# Design review: a minibinder against a bacterial NUDIX domain protein

The target is a NUDIX domain-containing protein from bacteria, and the binder is a 70-residue helical minibinder. Structures and outcomes alike are computed, with predicted complexes judged at the interface; nothing here is measured.

Target sequence: MAAEQTSEKIYIVDAENRPVAVMDAEQVHRQRLWHRGVLLILLDRSGRLVLRRLGKNHPLHPSRWDLTGSGHVLWHEASEEAAWRYLPMAARTAGPALFHRCTMHEGVGTGLEIVDVFHAHIPDPVAGTLARDTDYLLVDQDELHALATSYADQLTPALLDVWRNSPDTLSS

Starting binder sequence: KKSKKDEELLNFNFAELFGLPPEELLDLIQKIVKISAEELGEDYEELAERFKKFLEEYFEKNGIEFEEPN

Modelled complex:
């Protein structure tokens, strides 16, 4: 049997964010239908934001700093379950609570997603572990501002978009 | 138990439903909603109402947008 690639199934939603149908993500995008997404924001106890470096082989934005996770809500899962999948392993073992911060209803030009934003607050030992990992960077708001204004080419377009348009979601 | 036909119905095209004769449209909606309700774990009658309302709104919006000159 030839190797198969399984398409993700995702929810098509109405204006009230209620499921209408389930469809392969590829078809949802081709037909430009609204669907569900998540965004995970990781903060330490001092309010520093955790950024993750994308790999050298990332197809779109190699080696750029990004938020720790974003993606689709798959069928059969709640948005909190989807957000949990993006926790770094070091943070996951500590079992942090996820707090729903807001739901963003973005305009047509940005991917037709209703995005649930979750915050997770990591304890100091986890923050220390991540700070020693070269694939992570913990930044306060002044450092983030400096990166976004003077070194924007080091950040993903997604991070820049959130910083520009929804900066309050990046802090407690 | 999902057949290939059921999976193809889940990946239907909303725009292709526009303009179908009413009898064909109703039959197709019933099939799509039955499969979707199983996949979503939702009550058939509740999903049928939600799907119908969504589809009416879709037709209204895209009917206007699809009436471009050729």
């Amino acid at each position: 049997m030839a190797a198969e690639q399984t398409s993700e199934k995702i929810y098509i939603v109405d204006a009230e964010n209620r499921p209408v149908a389930v469809m392969d993500a590829e078809q949802v995008h081709r037909q430009r239908l609204w669907h569900r997404g998540v965004l995970l924001i990781l903060l330490d106890r001092s309010g520093r934001l955790v950024l993750r470096r994308l790999g050298k082989n990332h197809p779109l934005h190699p080696s750029r700093w990004d938020l720790t996770g974003s993606g689709h809500v798959l069928w059969h899962e709640a948005s909190e379950e989807a957000a949990w999948r993006y926790l770094p392993m070091a943070a996951r073992t500590a079992g942090p609570a996820l707090f729903h911060r807001c739901t963003m209803h973005e305009g047509v030009g940005t991917g037709l997603e209703i995005v649930d934003v979750f915050h997770a607050h990591i304890p100091d030992p986890v923050a220390g572990t991540l700070a020693r990992d070269t694939d992570y960077l913990l930044v306060d708001q002044d450092e983030l501002h400096a990166l976004a204004t003077s070194y924007a080419d080091q950040l993903t377009p997604a991070l820049l978009d959130v910083w520009r348009n929804s900066p309050d979601t990046l802090s407690s | 138990k999902k057949s290939k036909k059921d999976e193809e119905l889940l990946n239907f095209n909303f725009a292709e439903l526009f303009g179908l004769p009413p009898e064909e449209l109703l039959d197709l909606i019933q099939k799509i909603v039955k499969i979707s309700a199983e996949e979503l774990g939702e009550d058939y009658e509740e999903l049928a109402e939600r799907f119908k309302k969504f589809l009416e709104e879709y037709f209204e919006k895209n009917g206007i947008e699809f009436e471009e000159p050729n």

## The site

The binder sits against an edge of the target built from two strand segments, Lys9 to Val13 and Val20 to Asp24. Nearby lie a helix carrying Gln27 and Gln31, and loops that contribute Asp14, Arg18, Pro19, Leu33 and Trp75. The middle is mostly greasy and the rim is polar or charged.

In the starting model, the binder's Asn11 hydrogen-bonds to the target's Asp24, through both its side chain and its backbone. The binder's Phe12 and Phe14 each make a backbone hydrogen bond to the target's Gln31. Leu40, Leu47, Phe51 and Phe54 of the binder cover the strands, Glu39 pairs with the target's Lys9, and Arg50 reaches the backbone of the target's Pro19.

Each round changes the template, meaning the best design so far. The first template is the starting binder.

## Round 1: Phe14 to aspartate, Phe51 to methionine

This round puts aspartate in place of Phe14 and methionine in place of Phe51. In this variant, the binder's hold on the target is predicted to be much weaker, and the template stays. Phe14 had rested on the target's Leu33 and Phe51 on its Val20. The new complex is not modelled confidently enough to read contacts. A charged aspartate beside leucine is a plausible problem, though the two changes cannot be separated.

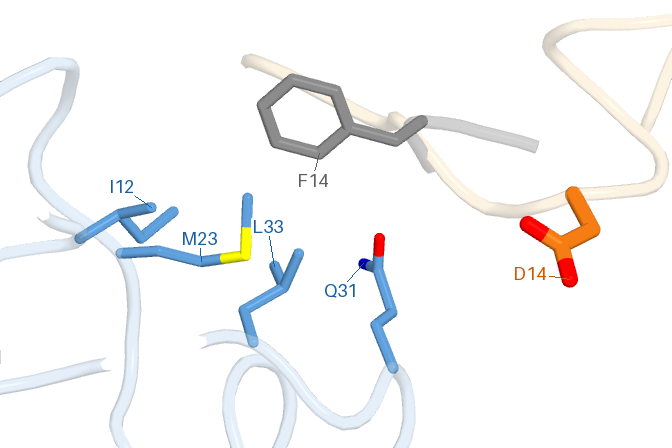
Aspartate in place of Phe14 (old side chain gray, new one orange), laid onto the earlier design's pose near the target's Ile12, Met23, Gln31 and Leu33 (blue). Here and below, any dashes link polar atoms that lie close in one sampled model; the text goes by what most predictions agree on, which may be fewer bonds.

## Round 2: Asn11 to aspartate, Phe14 to leucine, Glu42 to proline

Here aspartate replaces Asn11, leucine replaces Phe14 and proline replaces Glu42. The modelled effect is unfavorable for binding, so the template stands. Asn11 had bonded to the target's Asp24; Asp11 instead bonds to the target's Gln27 and sits near Asp24 with the same negative charge, a probable source of repulsion. Leu14 still touches the target's Leu33 and keeps the backbone bond to Gln31. Position 42 has little contact either way.

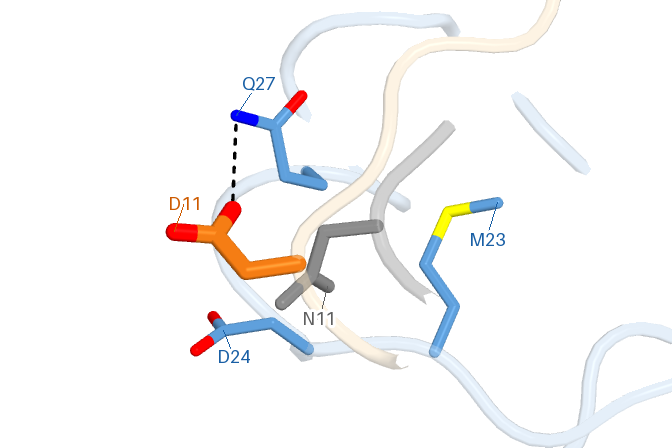
Aspartate in place of Asn11, with the target's Met23, Asp24 and Gln27.

## Round 3: Arg50 to tyrosine, Phe54 to tyrosine

Tyrosine goes in at both Arg50 and Phe54. So here's the deal with this variant: it is predicted to bind the target far worse, and the template is kept. Arg50 had hydrogen-bonded to the backbone of the target's Pro19 while lying over Arg18 and Val20; Phe54 had covered the target's Asp14 and Val20. The new pose is too uncertain to show what replaces these contacts. Losing arginine's long, polar reach may contribute.

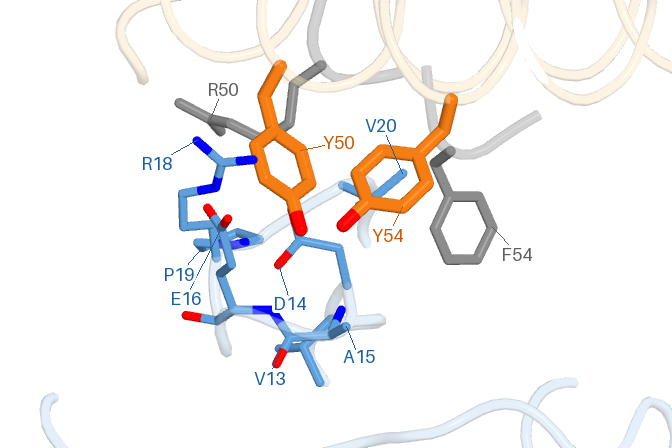
Tyrosine in place of Arg50 and of Phe54, laid onto the earlier design's pose, with the target's Val13, Asp14, Ala15, Glu16, Arg18, Pro19 and Val20.

## Round 4: Phe12 to valine, Glu39 to isoleucine, Tyr58 to phenylalanine

This round brings valine in place of Phe12, isoleucine in place of Glu39 and phenylalanine in place of Tyr58. If these changes are made, binding to the target is likely to be better, and all three carry forward in the new template. Val12 gives up contact with the target's Met23 but keeps the backbone bond to Gln31. Ile39 trades a salt bridge with the target's Lys9 for contact with Val22, while staying on Trp75. Phe58 now rests firmly on the target's Leu33. The gain probably reflects more greasy contact, but no single change can claim it.

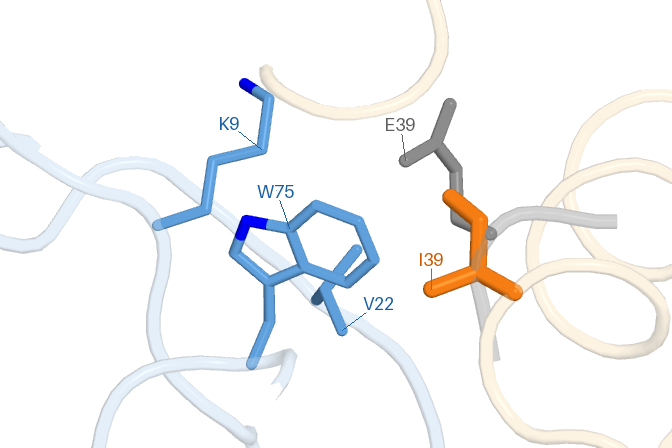
Isoleucine in place of Glu39, with the target's Lys9, Val22 and Trp75.

## Round 5: Asn11 to glutamine, Glu23 to aspartate, Phe54 to tryptophan

Glutamine replaces Asn11, aspartate replaces Glu23 and tryptophan replaces Phe54. In this variant, the binder's hold on the target is predicted to be weaker; the round 4 template stays. Gln11 keeps one bond to the target's Asp24 but loses the one to that residue's backbone, along with contact on Gln27. Trp54 keeps the target's Ile12, Val20 and Leu33 and adds Asp14. Elsewhere, the binder's Glu7 loses its salt bridge with the target's Lys9, which may account for part of the drop.

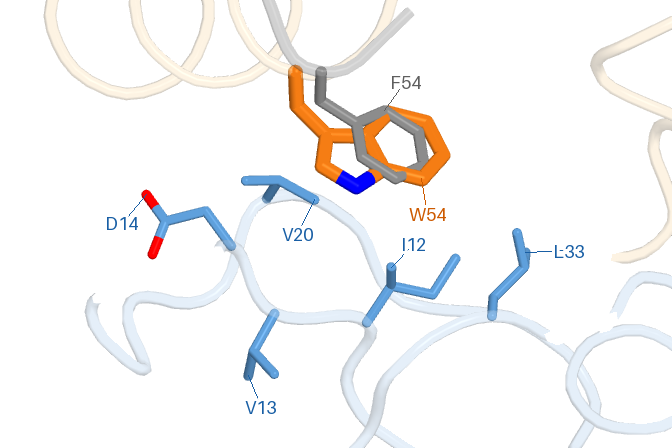
Tryptophan in place of Phe54, with the target's Ile12, Val13, Asp14, Val20 and Leu33.

## Round 6: Leu47 to phenylalanine, Phe54 to leucine

The pair here is phenylalanine in place of Leu47 and leucine in place of Phe54. The computed effect is strongly unfavorable for binding, and the template is unchanged. Leu47 had rested on the target's Val20, and Phe54 on its Ile12, Val20 and Leu33. No reliable pose emerges for the variant. Moving bulk from one position to the other may disturb the packing, but the contacts cannot confirm it.

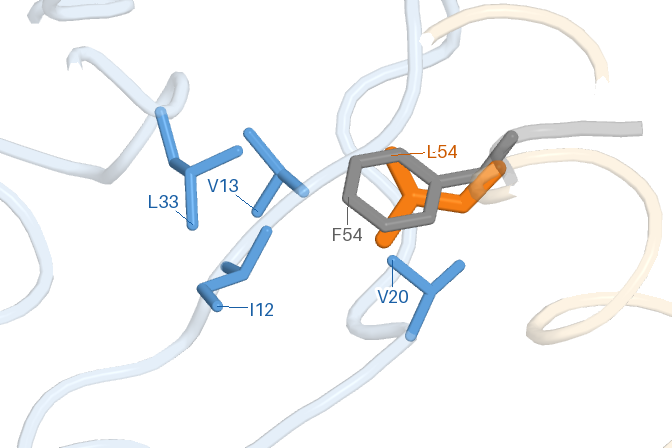
Leucine in place of Phe54, with the target's Ile12, Val13, Val20 and Leu33.

## Round 7: Leu10 to isoleucine, Val12 to tryptophan, Asn13 to tyrosine

Isoleucine replaces Leu10, tryptophan replaces Val12 and tyrosine replaces Asn13. So here's the deal with this variant: it is predicted to bind the target much worse, and the template holds. Leu10 had lain on the target's Val22, Val12 had bonded to Gln31 through its backbone, and Asn13 had only grazed Gln31. The new arrangement is not predicted with confidence. Two large aromatics side by side in a short loop may be hard to accommodate.

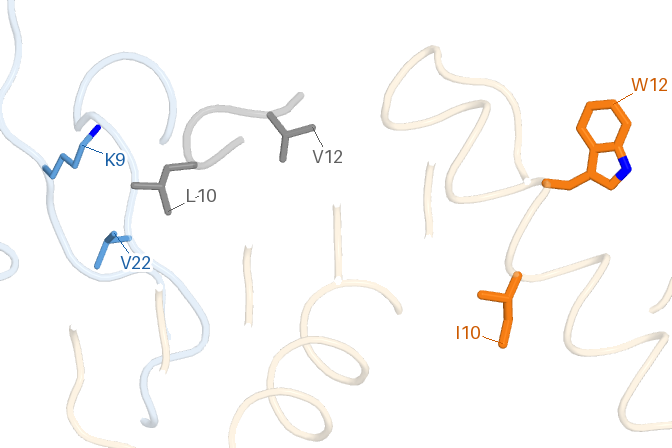
Isoleucine in place of Leu10 and tryptophan in place of Val12, laid onto the earlier design's pose, with the target's Lys9 and Val22.

## Round 8: Leu47 to methionine, Arg50 to lysine, Phe54 to tyrosine

This round has methionine in place of Leu47, lysine in place of Arg50 and tyrosine in place of Phe54. If these changes are made, binding to the target is likely to be far poorer, so the template remains. Met47 still covers the target's Val20, and Tyr54 even gains contacts and a hydrogen bond to the backbone of Trp34. Lys50 keeps the positive charge but loses the bond to the backbone of Pro19. That loss may matter, yet the contacts do not explain so large a drop.

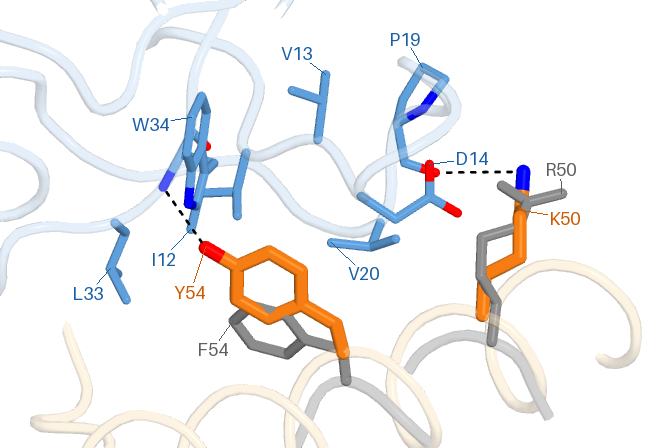
Tyrosine in place of Phe54 and lysine in place of Arg50, with the target's Ile12, Val13, Asp14, Pro19, Val20, Leu33 and Trp34.

## Round 9: Asn11 to tryptophan, Val12 to leucine, Leu40 to phenylalanine

Tryptophan replaces Asn11, leucine replaces Val12 and phenylalanine replaces Leu40. In this variant, the binder's hold on the target is predicted to be much weaker, and the template stays. Asn11 had held the target's Asp24 by hydrogen bonds, and Leu40 had rested on Tyr11 and Pro19. The variant's own contacts cannot be read reliably. Tryptophan is far larger than asparagine and a poor stand-in for its polar bonding, a likely part of the cost.

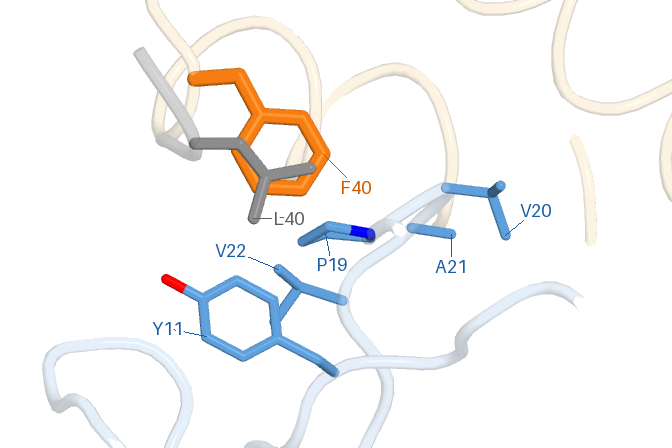
Phenylalanine in place of Leu40, with the target's Tyr11, Pro19, Val20, Ala21 and Val22.

## Round 10: Leu40 to tyrosine, Phe58 to histidine

Tyrosine takes the place of Leu40 and histidine that of Phe58. The predicted effect is strongly unfavorable for binding; the template is retained. Tyr40 looks busier than Leu40, reaching across the target's strand from Pro19 to Val22 and bonding to the backbone of Ala21 and Val22. His58, more polar than phenylalanine, hardly meets the target's Leu33. That lost greasy contact may count, but the listed contacts leave the size of the drop unexplained.

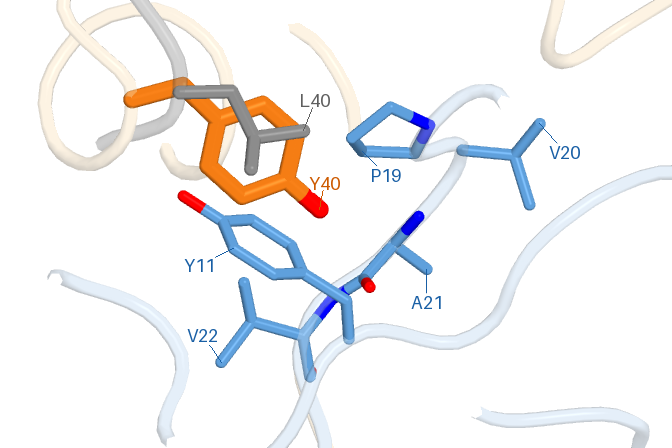
Tyrosine in place of Leu40, with the target's Tyr11, Pro19, Val20, Ala21 and Val22.

## Round 11: Ile39 to valine, Arg50 to glutamate, Phe54 to methionine

Valine replaces Ile39, glutamate replaces Arg50 and methionine replaces Phe54. So here's the deal with this variant: it is predicted to bind the target far worse, and the template is kept. Ile39 had covered the target's Val22 and Trp75, and Arg50 had bonded to the backbone of Pro19. The model offers no dependable pose. Glutamate would put an opposite charge near the target's Arg18, but that evidently does not rescue the set; losing Phe54's aromatic ring may be one cost.

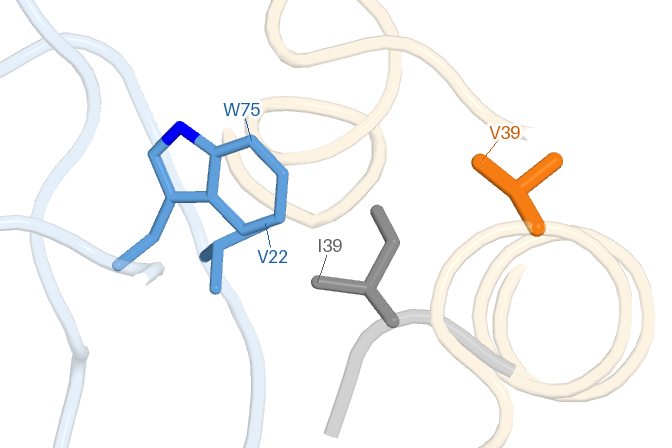
Valine in place of Ile39, laid onto the earlier design's pose, with the target's Val22 and Trp75.

## Round 12: Phe14 to serine, Leu47 to isoleucine, Phe58 to glutamate

The changes are serine in place of Phe14, isoleucine in place of Leu47 and glutamate in place of Phe58. If they are made, binding to the target is likely to be much poorer, and the template does not move. Phe14 had covered the target's Ile12, Met23 and Leu33, the last of which Phe58 also touches. The new pose is not trustworthy. Swapping two aromatics for small or charged groups probably strips greasy cover from Leu33.

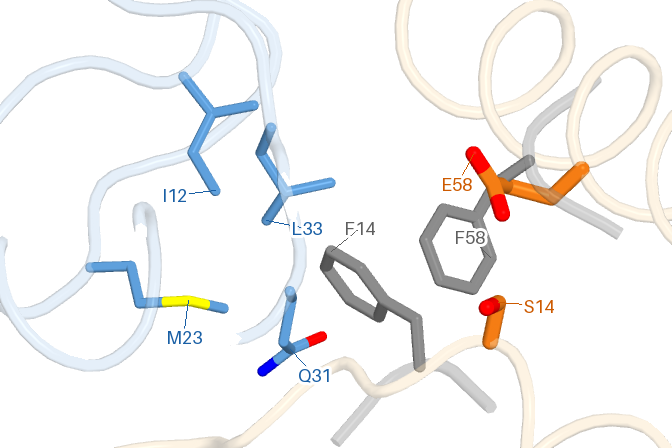
Serine in place of Phe14 and glutamate in place of Phe58, laid onto the earlier design's pose, with the target's Ile12, Met23, Gln31 and Leu33.

## Round 13: Phe14 to alanine, Leu40 to arginine, Phe54 to tyrosine

Alanine replaces Phe14, arginine replaces Leu40 and tyrosine replaces Phe54. In this variant, the binder's hold on the target is predicted to be far weaker, leaving the template as it was. All three original side chains had covered greasy parts of the target, with Leu40 on Tyr11 and Pro19. The replacement contacts are too uncertain to interpret. Alanine's small size and arginine's charge both plausibly hurt, in proportions this round cannot settle.

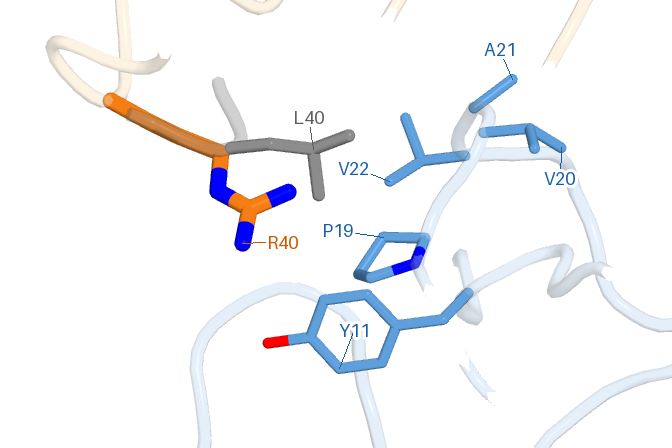
Arginine in place of Leu40, laid onto the earlier design's pose, with the target's Tyr11, Pro19, Val20, Ala21 and Val22.

## Round 14: Asn11 to serine, Phe14 to leucine

Serine replaces Asn11 and leucine replaces Phe14. The modelled effect is unfavorable for binding, and the template stays. Ser11 keeps a hydrogen bond to the target's Asp24 but loses the bond to its backbone and the contact with Gln27. Leu14 holds on to Leu33 and the backbone bond to Gln31, but drops Ile12 and Met23. Both new side chains are smaller, which probably explains the thinner contact.

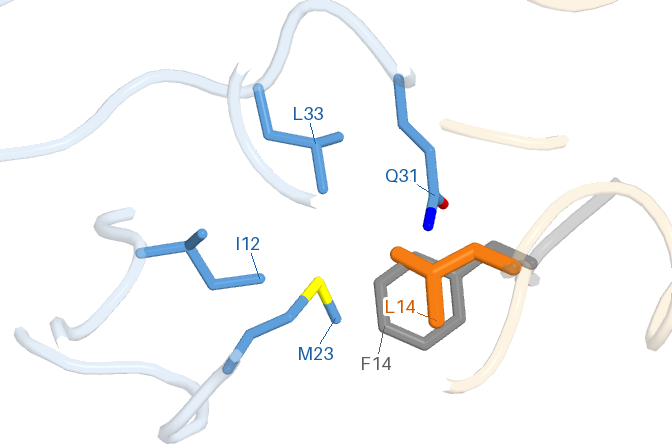
Leucine in place of Phe14, with the target's Ile12, Met23, Gln31 and Leu33.

## Round 15: Phe14 to tyrosine, Leu40 to isoleucine

Tyrosine replaces Phe14 and isoleucine replaces Leu40. So here's the deal with this variant: it is predicted to bind the target about the same, and the template is not replaced. Tyr14 keeps every contact Phe14 had, including the backbone bond to Gln31. Ile40 stays on the target's Tyr11 and Pro19 and adds Ala21 and Val22. Both swaps preserve approximate size and shape, which likely explains the even result.

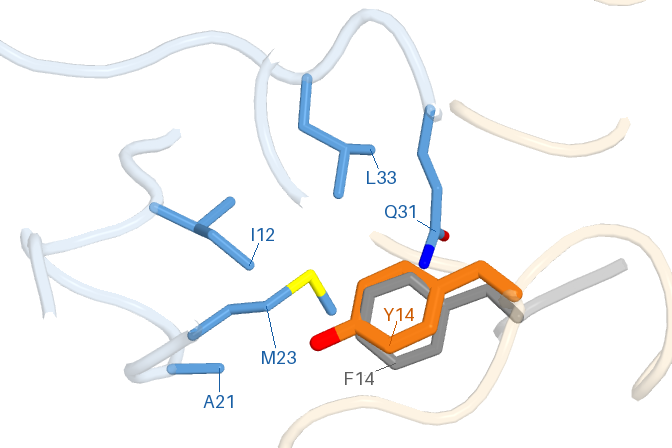
Tyrosine in place of Phe14, with the target's Ile12, Ala21, Met23, Gln31 and Leu33.

## Round 16: Val12 to tyrosine, Asn13 to glutamine, Leu47 to phenylalanine

Tyrosine replaces Val12, glutamine replaces Asn13 and phenylalanine replaces Leu47. If these changes are made, binding to the target is likely to be much poorer, and the template stands. Val12 had contributed its backbone bond to Gln31, and Leu47 its contact with the target's Val20. No confident arrangement is predicted for the variant. All three side chains grow, so crowding is a reasonable suspicion.

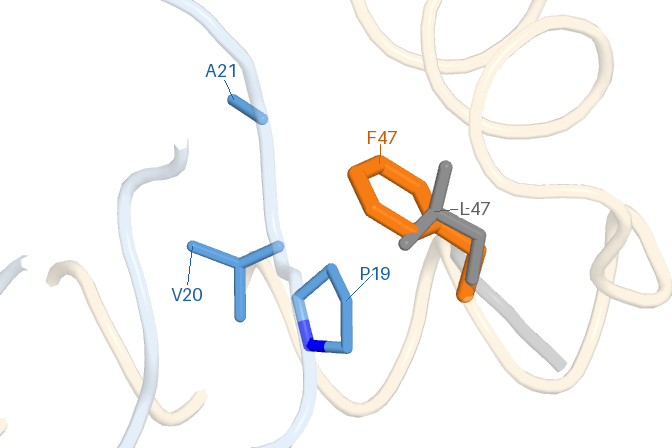
Phenylalanine in place of Leu47, laid onto the earlier design's pose, with the target's Pro19, Val20 and Ala21.

## Round 17: Leu10 to phenylalanine, Asn11 to serine, Phe54 to histidine

Phenylalanine replaces Leu10, serine replaces Asn11 and histidine replaces Phe54. In this variant, the binder's hold on the target is predicted to be much weaker, and the template remains. Phe54 had lain against the target's Ile12, Val20 and Leu33, a greasy setting where the more polar histidine is probably a poor fit. The variant's pose is too unsure to test that, or to divide the blame.

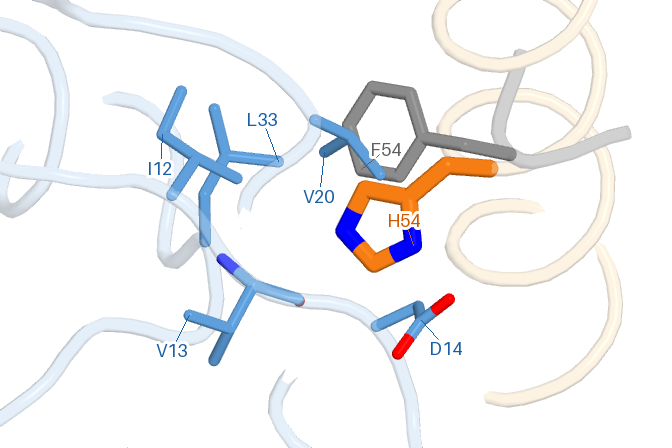
Histidine in place of Phe54, with the target's Ile12, Val13, Asp14, Val20 and Leu33.

## Round 18: Asn11 to glutamine, Ser36 to asparagine

Glutamine replaces Asn11 and asparagine replaces Ser36. The predicted effect is favorable for binding, and both changes join the template. Gln11 keeps both hydrogen bonds to the target's Asp24, side chain and backbone, while losing contact with Gln27. Ser36 had only skimmed the strand; Asn36 settles on the target's Ala21 and bonds to the backbone of Val22. That added polar bond is a likely contributor, though the pair was not tested apart.

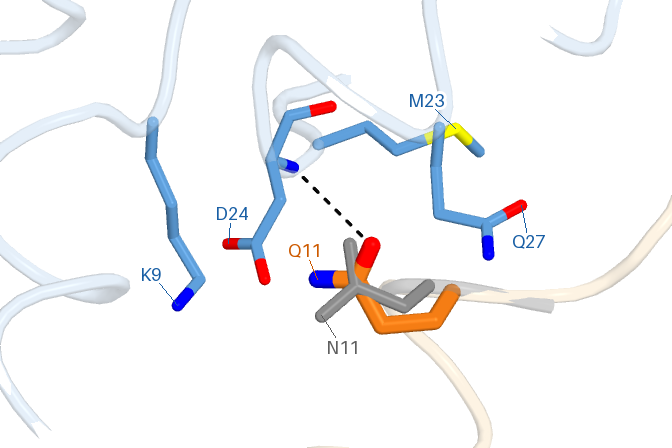
Glutamine in place of Asn11, with the target's Lys9, Met23, Asp24 and Gln27.

## The best design

The round 18 design is the best overall, and its predicted binding is far better than the starting binder's. It carries Gln11, Val12, Asn36, Ile39 and Phe58, and its interface is modelled with confidence.

Best binder sequence: KKSKKDEELLQVNFAELFGLPPEELLDLIQKIVKINAEILGEDYEELAERFKKFLEEFFEKNGIEFEEPN

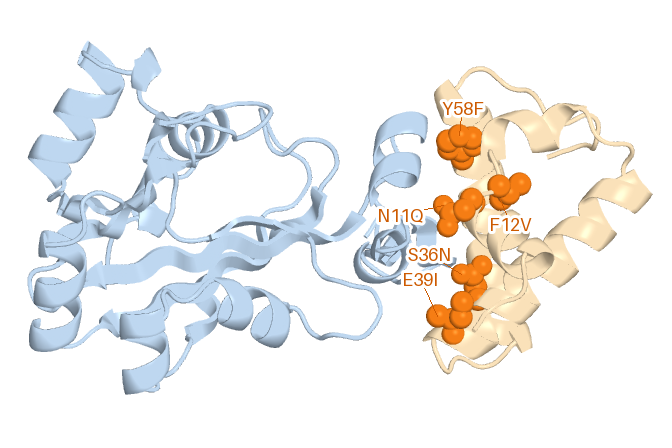
The whole complex, target pale blue and binder pale orange, with the side chains that differ from the start shown as orange spheres.

## What this target wants from a binder

The predictions favor a greasy center with polar contacts around it. Position 14 wants a large aromatic: tyrosine matches phenylalanine in a neutral pair, while leucine, alanine, serine and aspartate all appear in losing sets. Position 54 is best left as phenylalanine, since tryptophan, tyrosine, leucine, methionine and histidine all sit in weaker variants. Position 58 favors phenylalanine against the target's Leu33, and position 39 favors isoleucine against Val22 and Trp75.

Leucine is the safe choice at 47, and leucine or isoleucine at 40; aromatics at either, or arginine at 40, come only with large predicted losses. Valine at 12 sits in the best design, and bulkier replacements there fare badly in combination.

Around this center, position 11 needs a polar, uncharged side chain that can bond to the target's Asp24. Glutamine appears in both a losing and a winning set, so its value depends on its companions. Asparagine at 36 looks useful for reaching the backbone of Val22. Arginine at 50 is worth keeping despite the nearby Arg18, because it bonds to the backbone of Pro19; tyrosine, lysine and glutamate all accompany large losses.

Avoid charge against the greasy patch, and negative charge beside Asp24. Be wary of extra contacts as proof of improvement: rounds 8 and 10 gain several and are still predicted to bind far worse. Most changes were tested together, so these are leanings, and single changes would be the clearest next test.